Interface substitutions in a nanobody against a DUF5340 family protein

The target is a DUF5340 family protein from Anthocerotibacteraceae; the sequence shown may be one domain of it. The binder is a nanobody, a single antibody domain that meets its target mainly through three loops, CDR1 to CDR3. Residues are numbered sequentially along each chain as shown, not by an antibody numbering scheme.

Target sequence: MQHMPVPAPILYETLLALLEQQTMDRATREDPKSVSQVQEVIRTLRKALALQKQMEEHWTTQGFLIDHRWS

Starting nanobody sequence: EVQLLESGGGLVQPGGSLRLSCAASGRTISIYLMAWFRQAPGKERELVSEINRYGNTYYADSVKGRFTISRDNSKNTLYLQMNSLKPEDTAVYYCNARRSTIGRFADYWGQGTLVTVSS

Folding the sequences together gives this model.
Amino acid sequence: MQHMPVPAPILYETLLALLEQQTMDRATREDPKSVSQVQEVIRTLRKALALQKQMEEHWTTQGFLIDHRWS
Amino acid sequence: EVQLLESGGGLVQPGGSLRLSCAASGRTISIYLMAWFRQAPGKERELVSEINRYGNTYYADSVKGRFTISRDNSKNTLYLQMNSLKPEDTAVYYCNARRSTIGRFADYWGQGTLVTVSS
Repeated sequence: MQHMPVPAPILYETLLALLEQQTMDRATREDPKSVSQVQEVIRTLRKALALQKQMEEHWTTQGFLIDHRWS
Repeated sequence: EVQLLESGGGLVQPGGSLRLSCAASGRTISIYLMAWFRQAPGKERELVSEINRYGNTYYADSVKGRFTISRDNSKNTLYLQMNSLKPEDTAVYYCNARRSTIGRFADYWGQGTLVTVSS
């Protein structure tokens, strides 16, 4: 069985949870001028995860077993 | 756990306006990152606009100045006001609610509402 190691979704979720629930909260109250850039980081991470899911679909069609690391 | 239902789509002439609504049920949308996506025939689904729990907004370049996202937490409803509509805005519009917490990712989608901009 050929394995394709990729970051586990929990790693993305952890970064997103911190950014959305702690960083954004602080930036909104204490540094409003940085809010748009924090939003961009969040959007970029969500896009990266979406792209990874697309590649996982491709690799599955090629016979790989997707190996989510390290959950 | 969250059900989303879009409405307000239809046929409109170029230059016209529409207001889309997304009624949510099951849970309040107040803690969610709410978004509108759209998908034109033969194209990938794309982000149109989003609004986070703090009220911060984002707009795709193609809609800036023409579209306005808003949320009414008391009615548990998300809105998209679309002005100065163009044929390129023709698409199925989807409501989306997202929330990331440690150990899970909530990602809910509506069924979509069709917007057609045609002369």

Every structure and every binding outcome described here is computed by structure prediction; none has been measured.

The target site is helical and mixed in character. One stretch, from Glu13 to Thr28, offers acidic residues (Glu13, Glu20, Asp25), polar Gln21 and Thr28, and hydrophobic Leu16, Ala17 and Met24. A second, from Val35 to Leu49, offers Val35, Gln39 and Ile42 beside the basic residues Arg43 and Arg46. The starting nanobody is not placed on this surface with any confidence, so its own contacts cannot be read reliably. It serves as the first parent, and each variant below is compared with the parent current at that point.

1. The first variant carries two CDR3 substitutions, Ile102 to Tyr and Arg104 to Gly. Together they are predicted to bind better than the starting design, and the double variant becomes the parent. The model now places the loop: binder Tyr102 lies against target Ala17 and hydrogen-bonds to Gln22, while binder Gly104 comes only lightly near Ile10 and Glu13. Tyrosine offers both an aromatic face and a hydroxyl, which plausibly suits this mixed surface, but the two changes arrive together and neither can be credited alone.

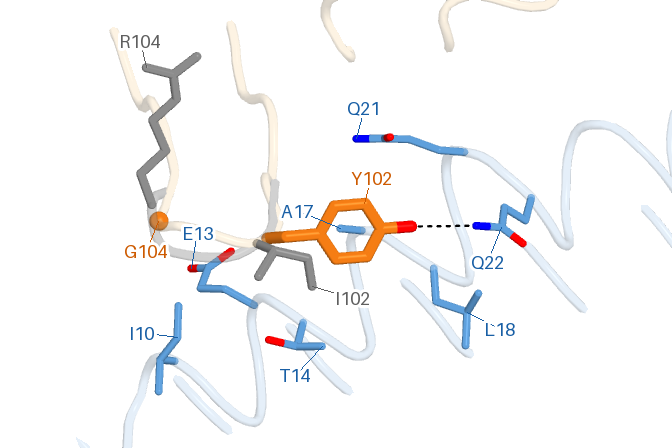
Close-up of Ile102 to Tyr and Arg104 to Gly, with target residues including Ala17, Gln22, Ile10 and Glu13; old side chains are gray, new ones orange and target residues blue. In every panel, a dashed line is a polar contact in that particular model; the text counts only contacts that most of the models share.

2. In the next variant the substitution is Arg99 to Tyr, also in CDR3. It is predicted to bind worse, and the parent is retained. Arg99 of the binder makes only a slight contact with target Gln21, and the tyrosine makes much the same one. The listed contacts therefore do not explain the loss. The exchange does remove a positive charge, which may matter near a surface with several acidic residues, though no charge pairing is seen in the model.

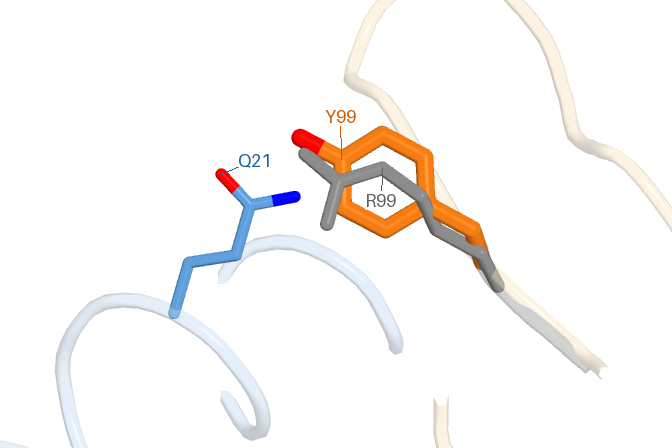
Close-up of Arg99 to Tyr, with target residue Gln21.

3. Tyr102 to Phe removes a single hydroxyl from the binder's CDR3. The calculation finds it harmless, with binding predicted about equal to the parent's, and the parent is unchanged. Tyr102 touches target Ala17 and hydrogen-bonds to Gln22; Phe102 gives up that bond, keeps Ala17 and adds contact with Leu18. A likely reading is that the hydrogen bond contributes little, or that the added hydrophobic contact makes up for it.

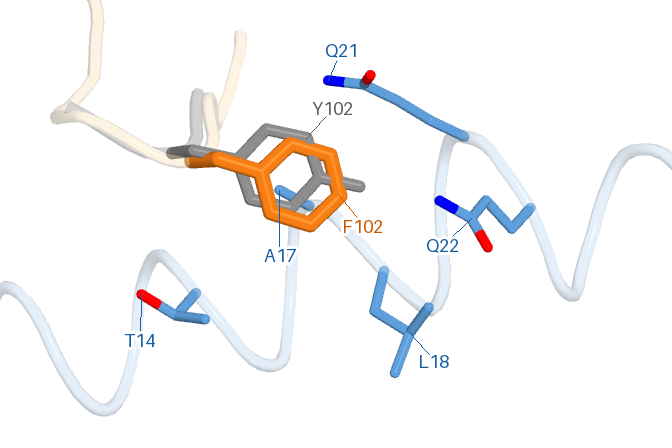
Close-up of Tyr102 to Phe, with target residues Thr14, Ala17, Leu18, Gln21 and Gln22.

4. Arg99 to Asn puts a short, neutral, polar side chain at position 99 of the binder. This variant underperforms the parent in silico and is not carried forward. The parent's arginine has its light contact with target Gln21, whereas with asparagine the model no longer settles on a reliable placement. Asparagine, like tyrosine at this position, lacks arginine's charge, so a role for that charge is a reasonable but unproven inference.

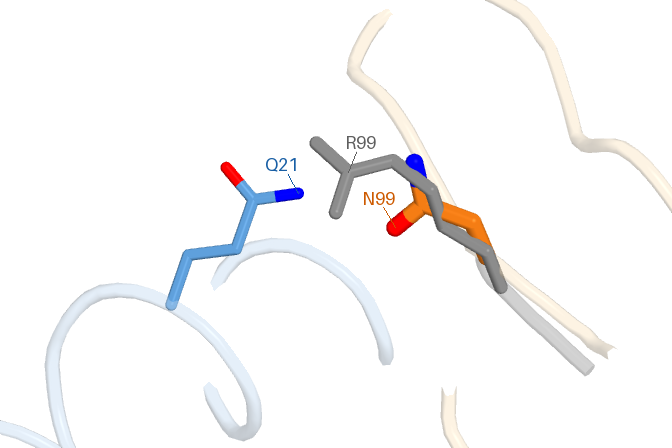
Close-up of Arg99 to Asn, with target residue Gln21.

5. Ser100 to Val changes a small polar residue in the middle of CDR3. The substitution is strongly disfavored by the calculation, and the parent stays in place. In the parent, the side chain of binder Ser100 hydrogen-bonds to target Glu13, the residue sits against Leu16 and Ala17, and its backbone hydrogen-bonds to Gln21. With valine, none of this is confidently retained. Valine is bulkier and has no hydroxyl; either difference could be at fault, and this variant does not separate them.

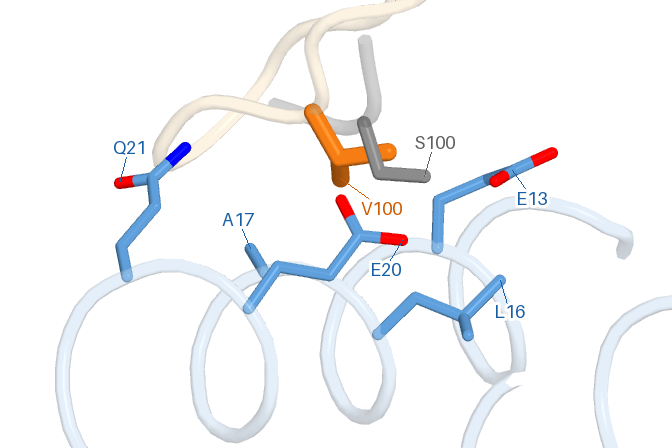
Close-up of Ser100 to Val, with target residues Glu13, Leu16, Ala17, Glu20 and Gln21.

6. Arg98 to Gly deletes a whole side chain from the binder's CDR3. It is predicted to be severely harmful, and the parent is kept. Arg98 forms a salt bridge with target Glu13 and lies along Arg46, although its positive charge is also close to that of Arg46. Glycine can supply neither the charge nor the surface, and the confident placement disappears. Losing the side chain's contacts is the simplest explanation.

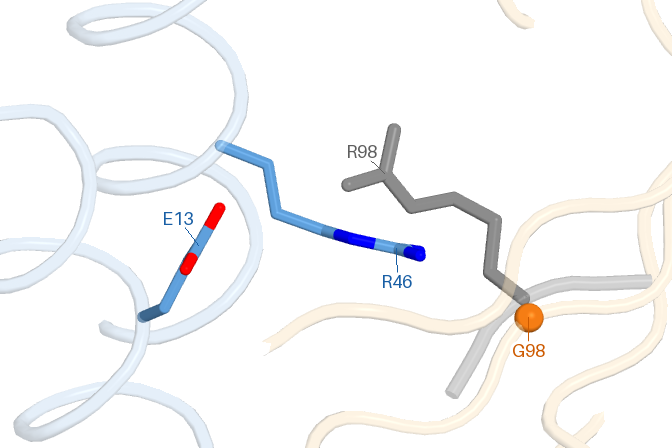
Close-up of Arg98 to Gly, with target residues Glu13 and Arg46.

7. Gly104 to Leu adds a hydrophobic side chain at one of the two positions altered in the first variant. The result is predicted to bind worse, so glycine remains in the parent. Gly104 of the binder has only faint contact with target Ile10 and Glu13, and leucine gains no dependable contact in exchange. The inference is that added bulk is poorly accommodated here, even with hydrophobic Ile10 nearby.

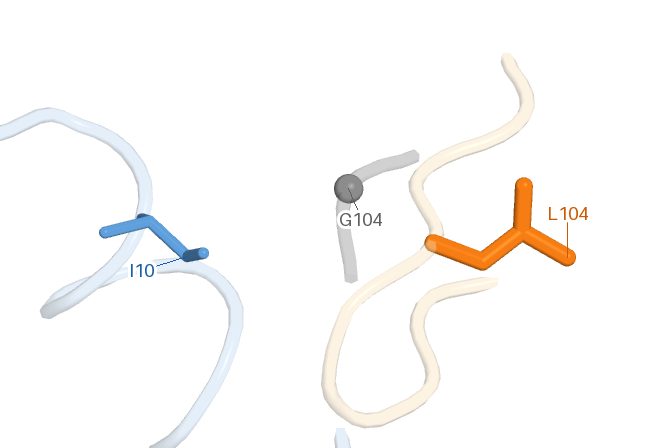
Close-up of Gly104 to Leu, with target residue Ile10.

8. Arg98 to Phe trades a long charged side chain in CDR3 for an aromatic one. The variant outperforms the parent in silico and replaces it. The binder's salt bridge to target Glu13 is lost, but so is the clash of like charges with Arg46, and Phe98 still lies against Arg46. Elsewhere, Leu47 now rests on Arg43, Asn96 hydrogen-bonds to Arg46, and the side chain of Ser100 bonds to the backbone of Glu13 rather than to its side chain. An aromatic ring can stack on arginine without repelling it, which probably helps.

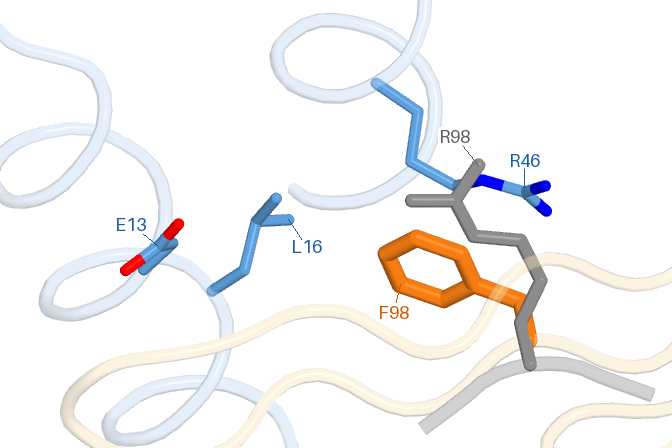
Close-up of Arg98 to Phe, with target residues Glu13, Leu16 and Arg46.

9. Phe98 to Ile keeps the new side chain hydrophobic but takes away its ring. It is predicted to bind far worse, and phenylalanine stays in the parent. The contact between binder Phe98 and target Arg46 is not confidently reproduced by isoleucine. Hydrophobicity alone therefore seems insufficient at this position; the breadth and aromatic character of phenylalanine are the likely difference.

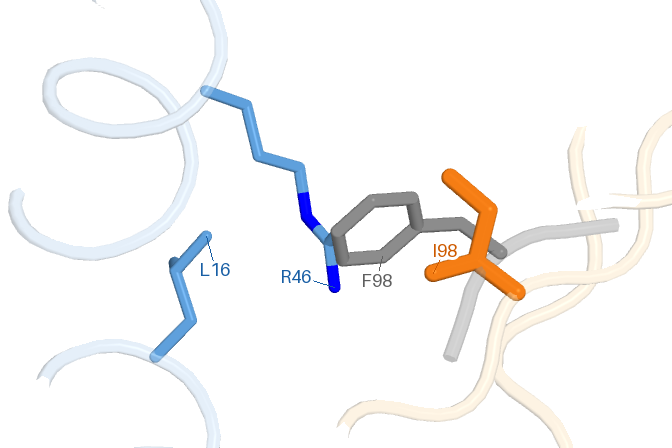
Close-up of Phe98 to Ile, with target residues Leu16 and Arg46.

10. Arg53 to Glu reverses the charge of a CDR2 residue. Predicted binding is essentially the same, and the parent is not replaced. Neither the arginine nor the glutamate holds a consistent contact with the target in these models. A side chain that is not engaged can plausibly change even its charge at little cost, which fits the neutral result.

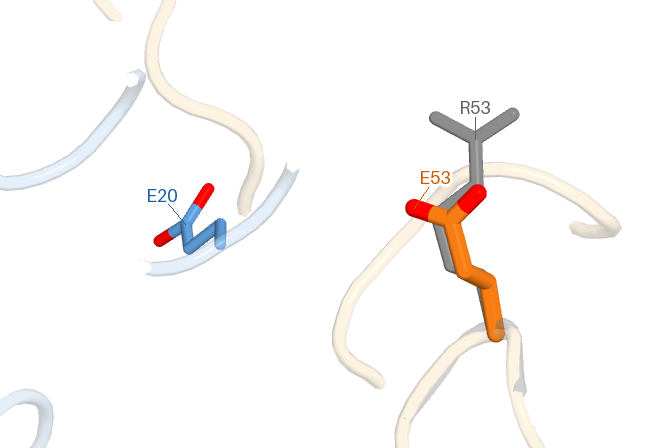
Close-up of Arg53 to Glu, with target residue Glu20.

11. Tyr102 to His returns to CDR3 with a smaller, more polar ring. The substitution is predicted to be neutral, and the parent carries on as before. In the current parent, Tyr102 of the binder rests on target Thr14 and Ala17 and hydrogen-bonds to Gln22; His102 keeps only the contact with Thr14. That so much can be given up without a predicted penalty suggests that these contacts carry little of the binding.

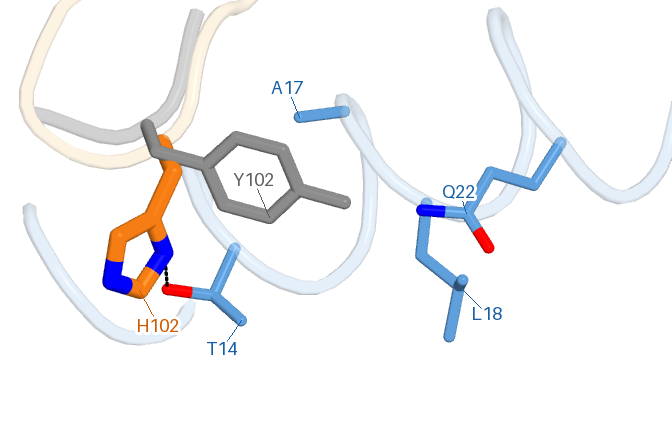
Close-up of Tyr102 to His, with target residues Thr14, Ala17, Leu18 and Gln22.

12. Asp107 to Leu replaces an acidic residue near the end of CDR3 with a hydrophobic one. It is predicted to be strongly detrimental, and the parent is retained. Asp107 forms a salt bridge with target Arg46, whereas Leu107 only grazes that residue. Binder Phe105 also loses its contact with target Tyr12. Leucine cannot pair with a positive charge, so the missing salt bridge is the most likely cause.

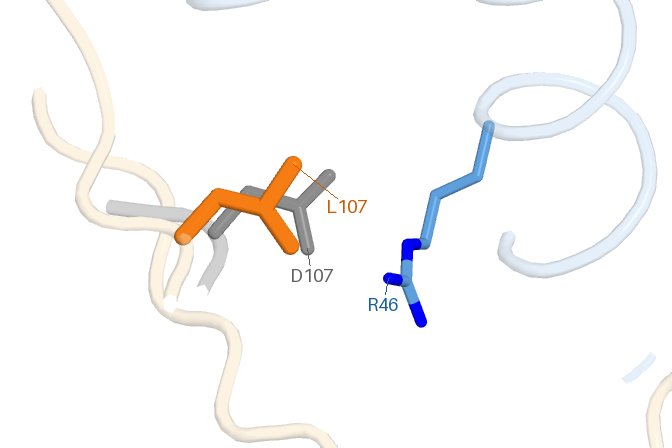
Close-up of Asp107 to Leu, with target residue Arg46.

13. Asn52 to Glu lengthens a CDR2 side chain and gives it a negative charge. The calculation shows no real change, and asparagine is kept. Asn52 of the binder has marginal contact with target Met24, and Glu52 lies against it more fully. The greater contact brings no predicted gain, perhaps because a charged group profits little from a hydrophobic neighbor.

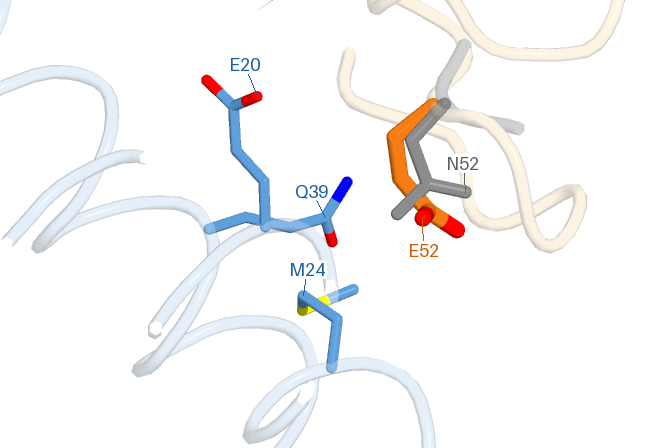
Close-up of Asn52 to Glu, with target residues Glu20, Met24 and Gln39.

14. Tyr102 to Gly strips position 102 of its side chain altogether. Predicted binding is again on a par with the parent, which stays as it is. Tyrosine's contacts with target Thr14 and Ala17 and its hydrogen bond to Gln22 give way to light touches on Ile10, Glu13, Thr14 and Ala17. With phenylalanine, histidine and glycine all tolerated, the side chain at this position appears to matter little in the models.

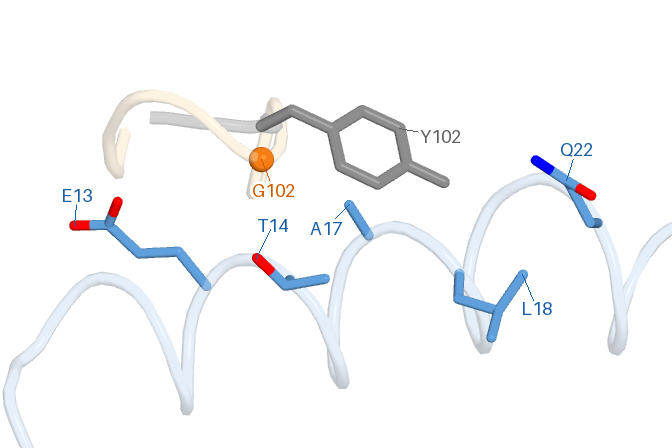
Close-up of Tyr102 to Gly, with target residues Glu13, Thr14, Ala17, Leu18 and Gln22.

15. Asn56 to Gln extends a CDR2 side chain by one carbon while keeping its amide. This variant is favored by the calculation over the parent and takes its place. Binder residue 56 hydrogen-bonds to target Thr28 and lies against Val35 both before and after. The differences are elsewhere: Arg53 gains a hydrogen bond to Gln21 and Tyr54 one to Asp25, while CDR3 loses contacts from Tyr102 to Thr14, from the Gly104 backbone to Glu13 and from Phe105 to Tyr12. The longer reach may let CDR2 settle better, but the contacts of residue 56 itself do not show why.

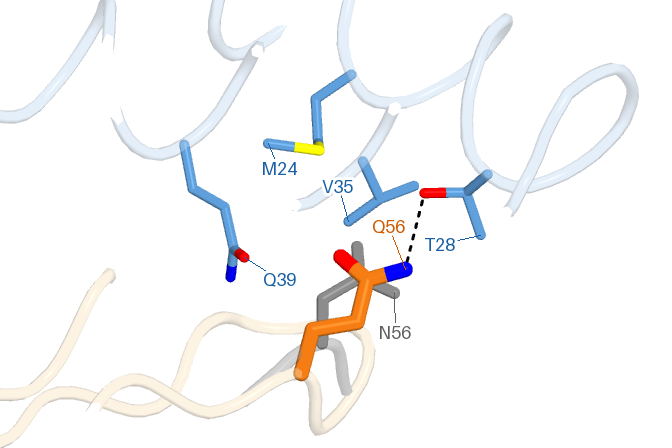
Close-up of Asn56 to Gln, with target residues Met24, Thr28, Val35 and Gln39.

16. Ser100 to Thr retains the hydroxyl and adds one methyl group. It is predicted to bind far worse, and serine remains in the parent. Ser100 of the binder bonds through its side chain to the backbone of target Glu13 and through its own backbone to Glu20 and Gln21. Thr100 still touches Leu16 and Ala17 but reaches Glu20 and Gln21 through its side chain instead, and the bond to Glu13 is gone. Phe98 also loses Leu16, while Asn52 gains a hydrogen bond to Gln39. New contacts thus accompany the drop, and the contact list does not fully account for its size; the extra bulk is the likeliest culprit.

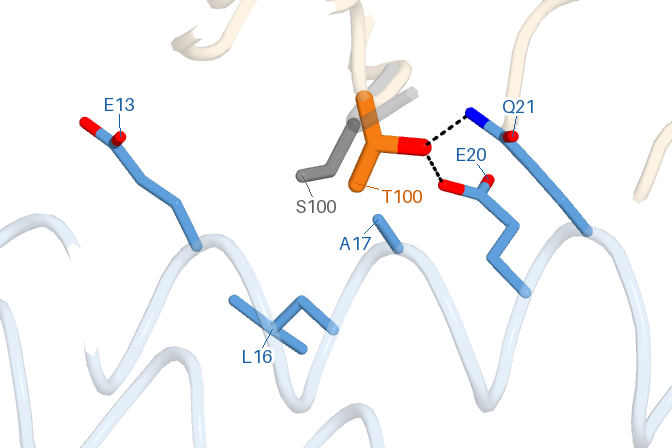
Close-up of Ser100 to Thr, with target residues Glu13, Leu16, Ala17, Glu20 and Gln21.

The best design overall is the Asn56 to Gln variant, which also carries Arg98 to Phe, Ile102 to Tyr and Arg104 to Gly. It is predicted to bind far better than the starting nanobody, with moderate confidence in the modelled interface.

Final nanobody sequence: EVQLLESGGGLVQPGGSLRLSCAASGRTISIYLMAWFRQAPGKERELVSEINRYGQTYYADSVKGRFTISRDNSKNTLYLQMNSLKPEDTAVYYCNAFRSTYGGFADYWGQGTLVTVSS

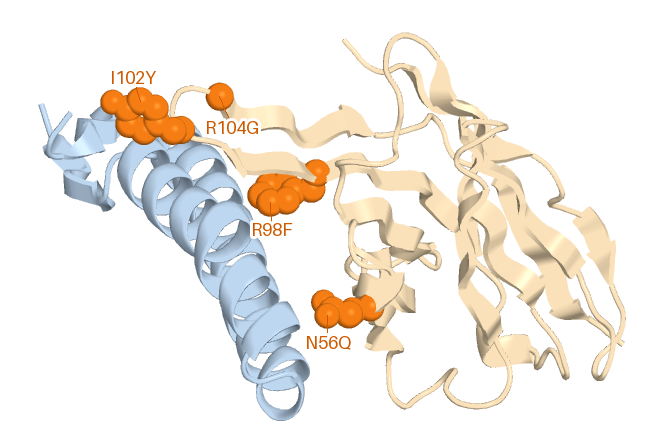
The whole final complex, with the target in pale blue, the binder in pale orange and the side chains that differ from the start as orange spheres.

What the predictions favor against this target is a CDR3 that fits closely between the acidic and basic parts of the helical site, supported by CDR2. At position 98, an aromatic side chain lying against target Arg46 does best; arginine is workable, while glycine and isoleucine are strongly disfavored. Position 100 calls for serine, small and able to hydrogen-bond, since both valine and threonine are predicted to be very harmful. Position 107 calls for an acid to pair with Arg46, though leucine is the only replacement tested.

Arginine is preferred at position 99 over tyrosine and asparagine, for reasons the contacts leave open. Glycine is preferred over leucine at position 104, but its advantage over the original arginine was seen only together with the change at 102. Position 102 itself is permissive among tyrosine, phenylalanine, histidine and glycine.

In CDR2, glutamine at position 56 is favored over asparagine, reaching target Thr28 and Val35. Positions 52 and 53 tolerated glutamate, but before the change at 56, after which Arg53 gains a contact with Gln21. Leu47, Glu50 and Tyr58 of the binder all meet target Arg43, Glu50 through a salt bridge, and Tyr54 meets Met24, Asp25 and Thr28; none of these four was varied, so their importance is only suggested. The main things to avoid are extra bulk at positions 100 and 104, loss of the aromatic ring at 98 and loss of the acid at 107.